Designing a minibinder against a Rhizobium DUF7007 domain

The target is a DUF7007 domain-containing protein from Rhizobium, with this sequence: MAVIYADGIVFHMTSGHGGLHLSADRNTKVHPLLRKDTPWYEEDCEWTIVAVTFPDLFTAYERSMAEKTVRNIWPYAWEMIHGCVLAEGESWAKDRRAFD

The starting binder has this sequence: SYAEQARRIAAEVDDERVREVIRALGEVADEEEVSEARMRELLRLVKALSESQVEEVFRALERHGAGGLLLLLNYFLRQ

In silico complex, binder last:
């Protein structure tokens, strides 16, 4: 099944794989540190990249969830984009790397 | 499948309207083709939810990492 999510964004649903497909124009708006090499953003966590890039297409709950997820999974990209340093407890991936 | 995922999530929710919406999202998400009438019925079910019920759906789906069902719910809320 597929639904037109917005102009240049299509949500595809399959029983083992689902994701958002971005047109080239949409994909160029994604920050380079978060942008995929393909037009596909998977439904499990990569959709959060789309949500932080195009927040008007998502509810306030999903925007908040997406920001938290990007911080947790891609802390380096988050720090570079926002000009900050994440503290202990602010990013799961950064915290785990610190304990290695 | 989405429908199996939805049934497991709905089983943990007490609110019957919330359970009904979660199950319906999963059933629609698994189908290759969905009739316009069925899409409109799901839209009516989603739009009938109160704000607190919508929050409960999102919380349940987030708790279970159900990104596909979250994206489908967001699609209907924006219609």
């Amino acid at each position: 099944m597929a639904v037109i999510y917005a102009d240049g964004i299509v949500f595809h649903m399959t029983s083992g794989h689902g994701g958002l497909h971005l047109s080239a124009d949409r994909n160029t708006k994604v920050h380079p540190l978060l942008r995929k090499d393909t037009p596909w953003y998977e439904e499990d966590c990569e959709w959060t990249i789309v949500a932080v890039t195009f927040p008007d297409l998502f509810t306030a709950y999903e925007r908040s969830m997406a920001e938290k997820t990007v911080r947790n999974i891609w802390p380096y990209a988050w720090e570079m984009i926002h000009g900050c340093v994440l503290a202990e407890g602010e990013s799961w991936a950064k915290d785990r790397r610190a304990f290695d | 499948s989405y429908a199996e995922q939805a049934r497991r999530i709905a089983a943990e929710v007490d609110d019957e309207r919330v359970r009904e919406v979660i199950r319906a999202l999963g059933e629609v998400a698994d189908e290759e083709e969905v009739s316009e009438a069925r899409m409109r019925e799901l839209l009516r079910l989603v739009k009938a939810l109160s704000e607190s019920q919508v929050e409960e759906v999102f919380r349940a789906l987030e708790r279970h990492g159900a990104g596909g069902l979250l994206l489908l719910l967001n699609y209907f809320l924006r219609q």

Every structure and change in binding described here is a computer prediction, not an experimental observation.

We begin with R59F and E62L, a pair predicted to be severely damaging. Both lie in the binder's fourth helix. F59 rests against target Y61, which the arginine only grazed. L62 still meets target M65 but cannot keep the salt bridge to target K68, and binder L70 loses M65. The added hydrophobic contact apparently fails to offset the losses.

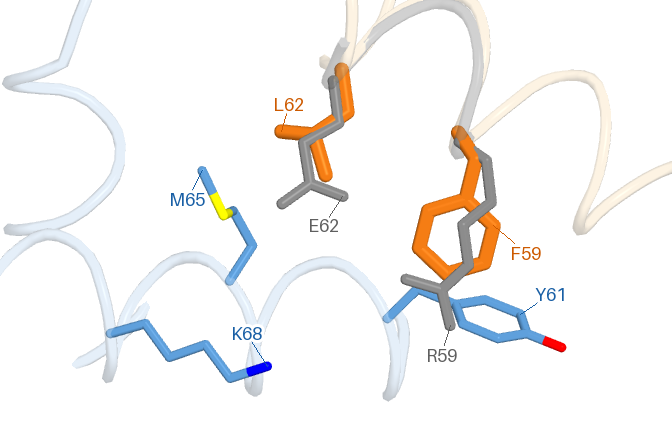
E62L and R59F near target Y61, M65 and K68, with old side chains gray, new ones orange and target residues blue. In every panel, a dashed line is a polar contact in that particular model; the text follows the consensus of the predictions, so the two can differ.

Next, E32V with F58L is predicted to be highly damaging. Binder E32, in a loop, only brushes target M1, while binder F58, in helix 4, lies against target T59, Y61 and E62. The variant has no reliable placement on the target, so we cannot tell which substitution is responsible.

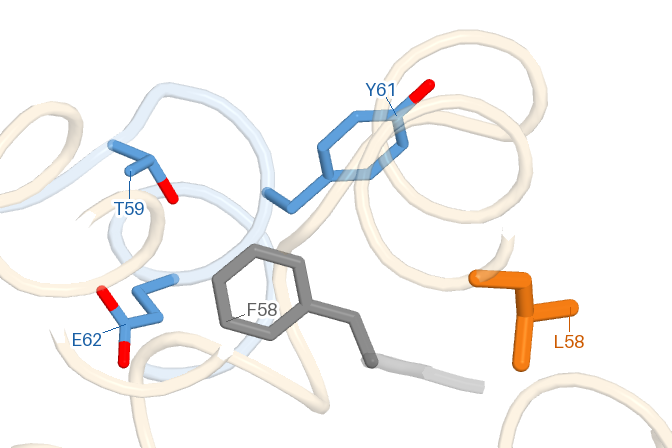
F58L, overlaid on the earlier pose, with target T59, Y61 and E62.

Combining Y2G and L77I is also predicted to be very damaging. In the binder's first helix, Y2 sits against target M13, T14 and E43, hydrogen bonding to E43 and the T14 backbone. Binder L77, in helix 5, hardly reaches target T59. The new binding mode is uncertain, but removing the whole tyrosine side chain seems the likelier cause.

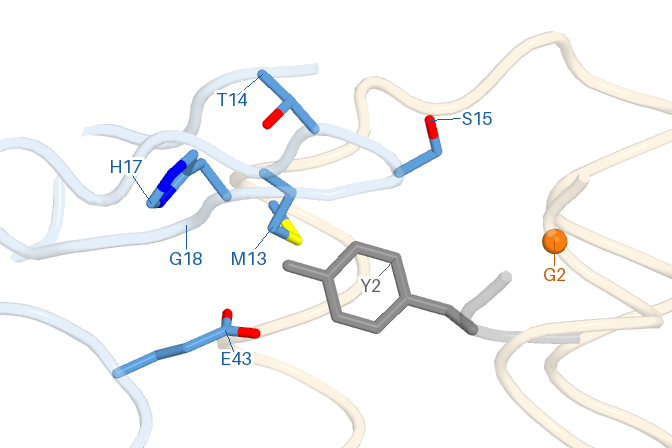
Y2G, overlaid on the earlier pose, with target M13, T14, H17 and E43.

For E55D with R78P, the prediction is plainly damaging. The shorter aspartate in helix 4 nearly loses target Y61. In helix 5, R78 lay against target L57 and hydrogen bonded to the backbones of target Y5 and L57; proline can donate no such bonds and merely skims target T59. New contacts from binder E32 and Q79 do not appear to compensate.

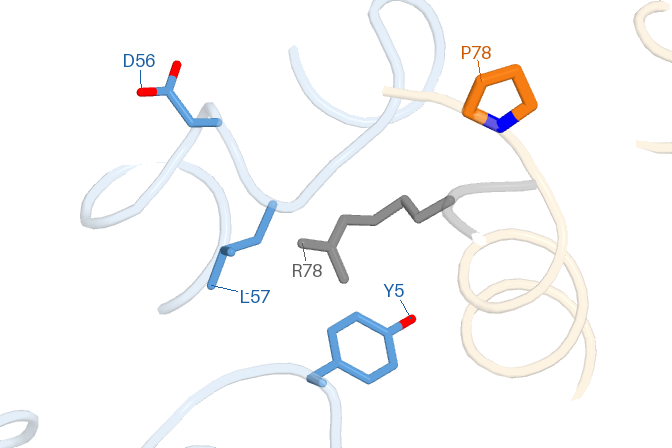
R78P with target Y5, D56 and L57.

Together, M39Y, F58V and R78N are predicted to be strongly damaging. In binder helix 3, the tyrosine gives up methionine's contact with target M1. V58 leaves the phenylalanine's partners and just grazes target M65, while N78 retains only the bond to the target L57 backbone. With three sites weakened at once, the blame cannot be divided.

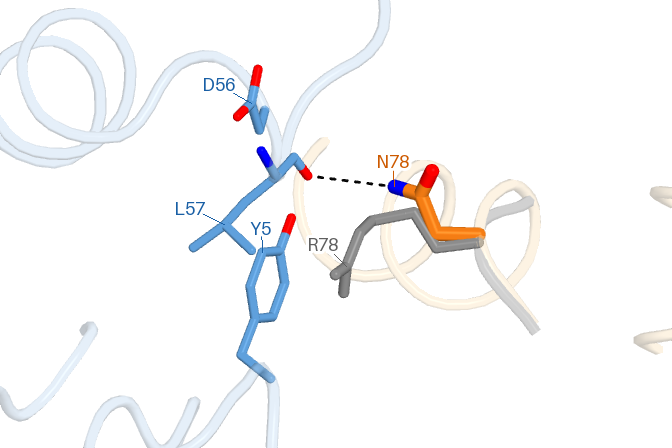
R78N with target Y5, D56 and L57.

The variant with Y2S and M39L is predicted to be severely damaging, and its position on the target is unresolved. Serine keeps a hydroxyl but probably lacks the reach to bridge target T14 and E43 as tyrosine does. Leucine may also fit target M1 less well than the flexible methionine.

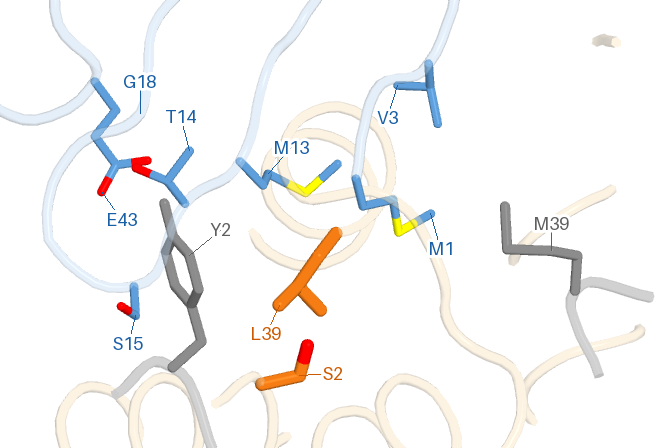
Y2S and M39L, overlaid on the earlier pose, with target M1, M13, T14 and E43.

Y2M, E62S and L70W in combination are predicted to be very damaging. They remove the binder's Y2 hydroxyl and its salt bridge to target K68, and put a bulky ring in helix 5 where leucine met target M65. No dependable complex emerges to distinguish these effects.

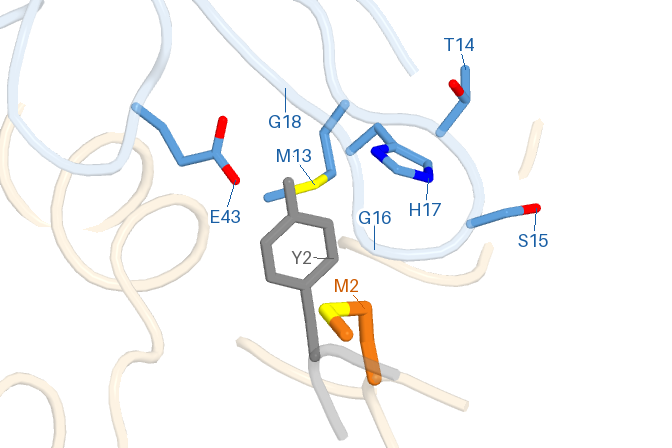
Y2M with target M13, T14, H17 and E43.

Now take E31P and Q53E, which are predicted to be advantageous. Binder loop residue 31 trades a faint contact with target M1 for one with target S15, and residue 53, in helix 4, stays off the target. Binder V34 and M39 lose M1, and binder N74 loses its bond to the target T59 backbone. The contacts do not explain the gain, though proline might stiffen the loop. This variant becomes the running best.

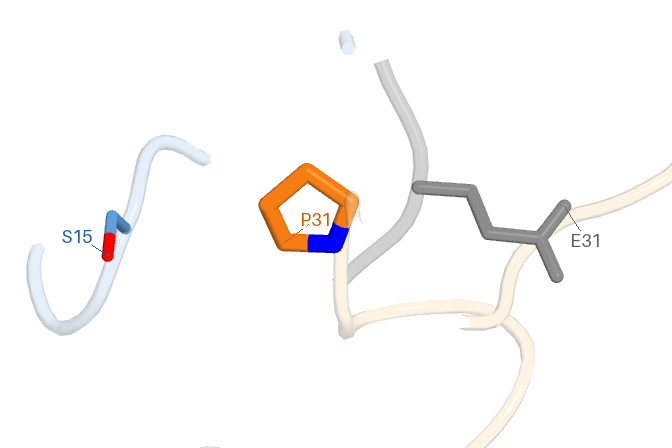
E31P with target S15.

On that background, F58V with L71F is predicted to be highly damaging, leaving no trustworthy pose. Binder L71, in helix 5, nestles among target Y5, F11, L20, E43 and W47, and its backbone hydrogen bonds to Y5. Phenylalanine may be too large for this mostly hydrophobic site, although valine at 58 could contribute too.

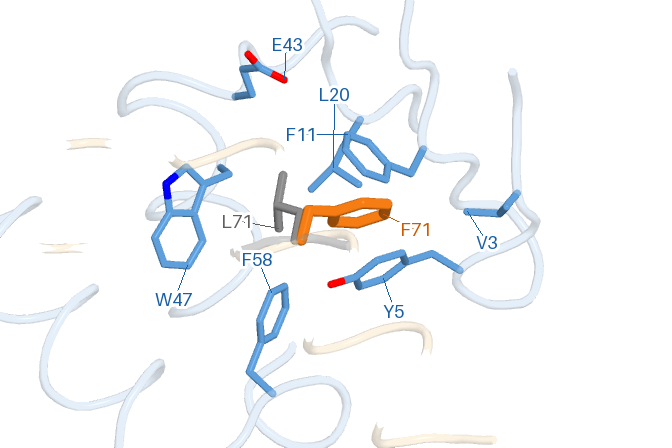
L71F, overlaid on the earlier pose, with target Y5, F11, L20, E43 and W47.

F58N paired with L73F is predicted to be advantageous. Binder N58 keeps only target Y61, and residue 73, in helix 5, makes no lasting target contact before or after. Nearby, binder N74 shifts its hydrogen bond from target Y5 to T59, and binder R78 gains one to the target L57 backbone, while binder L71 loses target L20. Helix 5 may be settling differently. Neither substitution can take sole credit, but a ring at 58 is evidently dispensable here. Both join the running best.

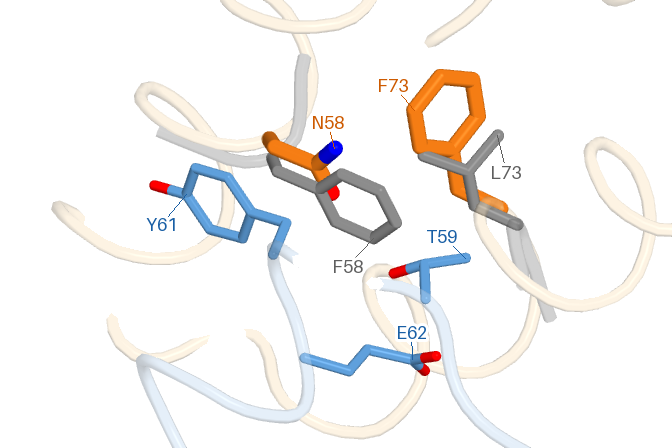
F58N and L73F with target T59, Y61 and E62.

Adding P31T, L72W and N74R is predicted to be severely damaging. In the running best, binder P31 touches target T14, L72 touches target M13, and N74 fits against target T59 and E62. Two much larger side chains could crowd helix 5 away, but the modelled complex is too uncertain to confirm that.

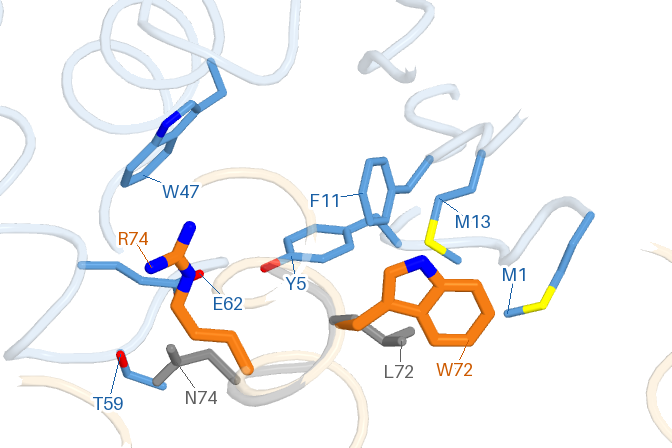
N74R and L72W, overlaid on the earlier pose, with target M13, T59 and E62.

With L70W and Y75M, the prediction is again strongly damaging, with no settled pose. Binder L70 lies against target W47 and M65, and Y75, also in helix 5, covers target strand residues V3 and Y5. Both variants carrying W70 fare poorly, suggesting limited room, though neither tests it alone.

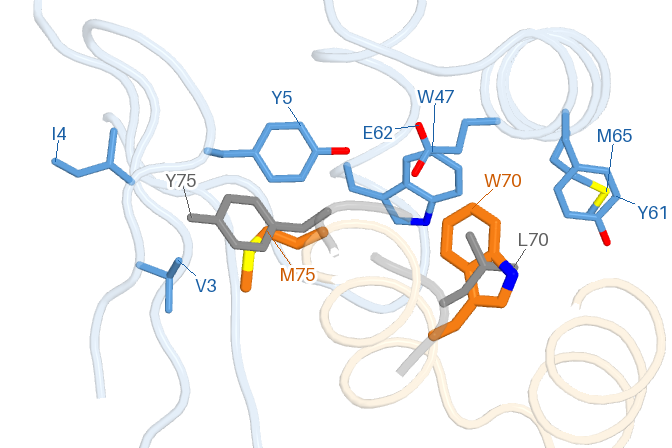
L70W and Y75M with target V3, Y5, W47 and M65.

The trio E27R, P31L and G67A is predicted to be advantageous. R27, in binder helix 2, stays clear of the target, as the glutamate did. L31 exchanges proline's contact with target T14 for a hydrogen bond between its backbone and that of target M1, which binder M39 and L72 now also touch. Glycine 67 only skimmed target E43 and W47; alanine rests on target D44 and may steady helix 5. These gains seem to outweigh losing the binder's salt bridge to K68 and its L70 contact with W47. All three enter the running best.

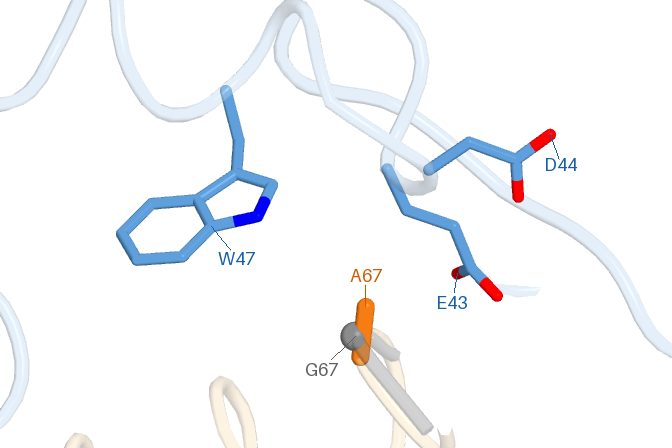
G67A with target E43, D44 and W47.

Y2M with L72M is predicted to be plainly damaging. Binder M2 keeps target M13 but loses target E43 and the hydrogen bonds tyrosine now makes to E43 and the H17 backbone. Binder M72 keeps target M1 and swaps M13 for F11, while binder V28 and M39 lose M1. Hydrophobic contact alone seems a poor replacement for tyrosine.

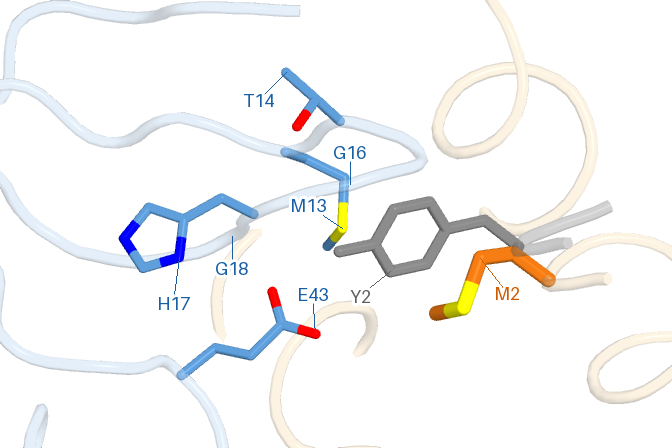
Y2M with target M13, H17 and E43.

The substitutions E62Q and A67S are predicted to be tolerated, with essentially no change. Binder Q62 preserves the glutamate's hydrogen bond to target Y61 and its contacts with Y61 and M65, so charge seems unnecessary here. Binder S67 stays against target D44 and adds a bond to its backbone, without evident benefit. The running best stands.

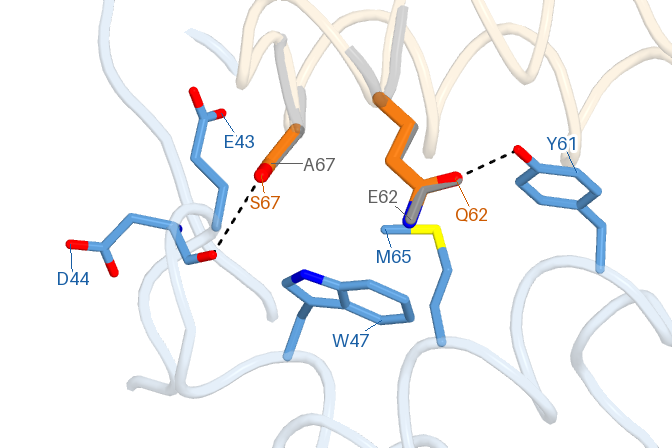
E62Q and A67S with target D44, Y61 and M65.

V28I and A67Y are likewise predicted to be tolerated, making no real difference. In binder helix 2, isoleucine meets target M1 as valine did. Binder Y67 keeps target D44 and extends to M65, so there appears to be room for a ring. The extra contact brings no gain, and neither substitution is kept.

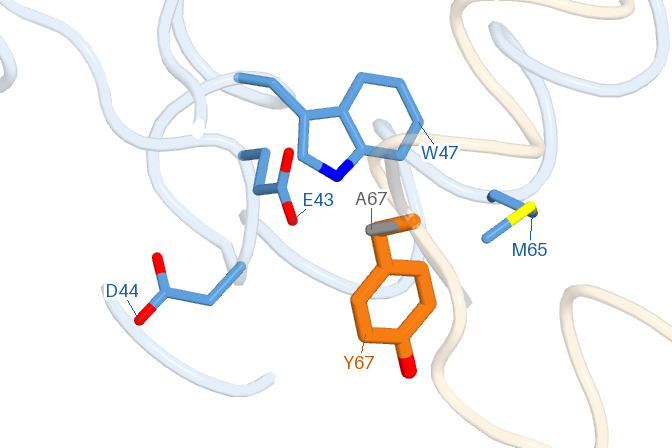
A67Y with target D44, W47 and M65.

The best design overall carries E27R, E31L, Q53E, F58N, G67A and L73F. It is predicted to bind far better than the start, with a confidently modelled interface: SYAEQARRIAAEVDDERVREVIRALGRVADLEEVSEARMRELLRLVKALSESEVEEVNRALERHGAAGLLLLFNYFLRQ

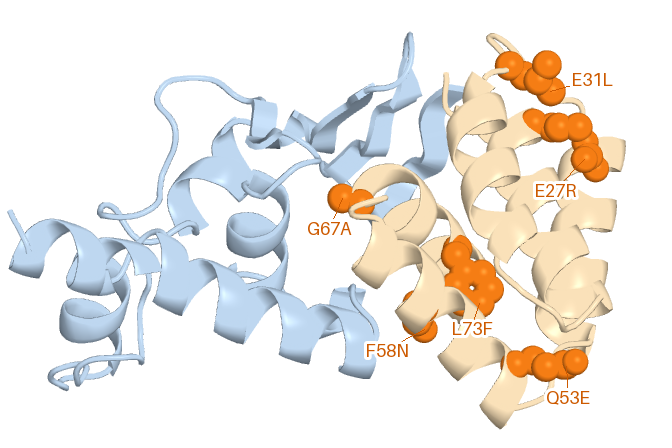
The final complex, with the target pale blue, the binder pale orange and side chains that differ from the start as orange spheres.

So what does this target want? The predictions favor a binder whose fifth helix carries much of the interface: leucines at 70, 71 and 72 against target M65, F11, W47, M13 and M1, asparagine at 74 bonding to T59, tyrosine at 75 over V3 and Y5, and arginine at 78 reaching the L57 backbone. They favor tyrosine at binder position 2, supplying both a ring and hydrogen bonds, and V28, V34 and M39 gathered around target M1, with a backbone bond from L31.

In helix 4, they favor glutamate or glutamine at 62 and accept asparagine at 58 beside target Y61. Position 67 takes alanine, serine or tyrosine. They disfavor replacing Y2 or R78, enlarging 70, 71, 72 or 74, and placing leucine or valine at 58, though each of these warnings comes from substitutions made in combination.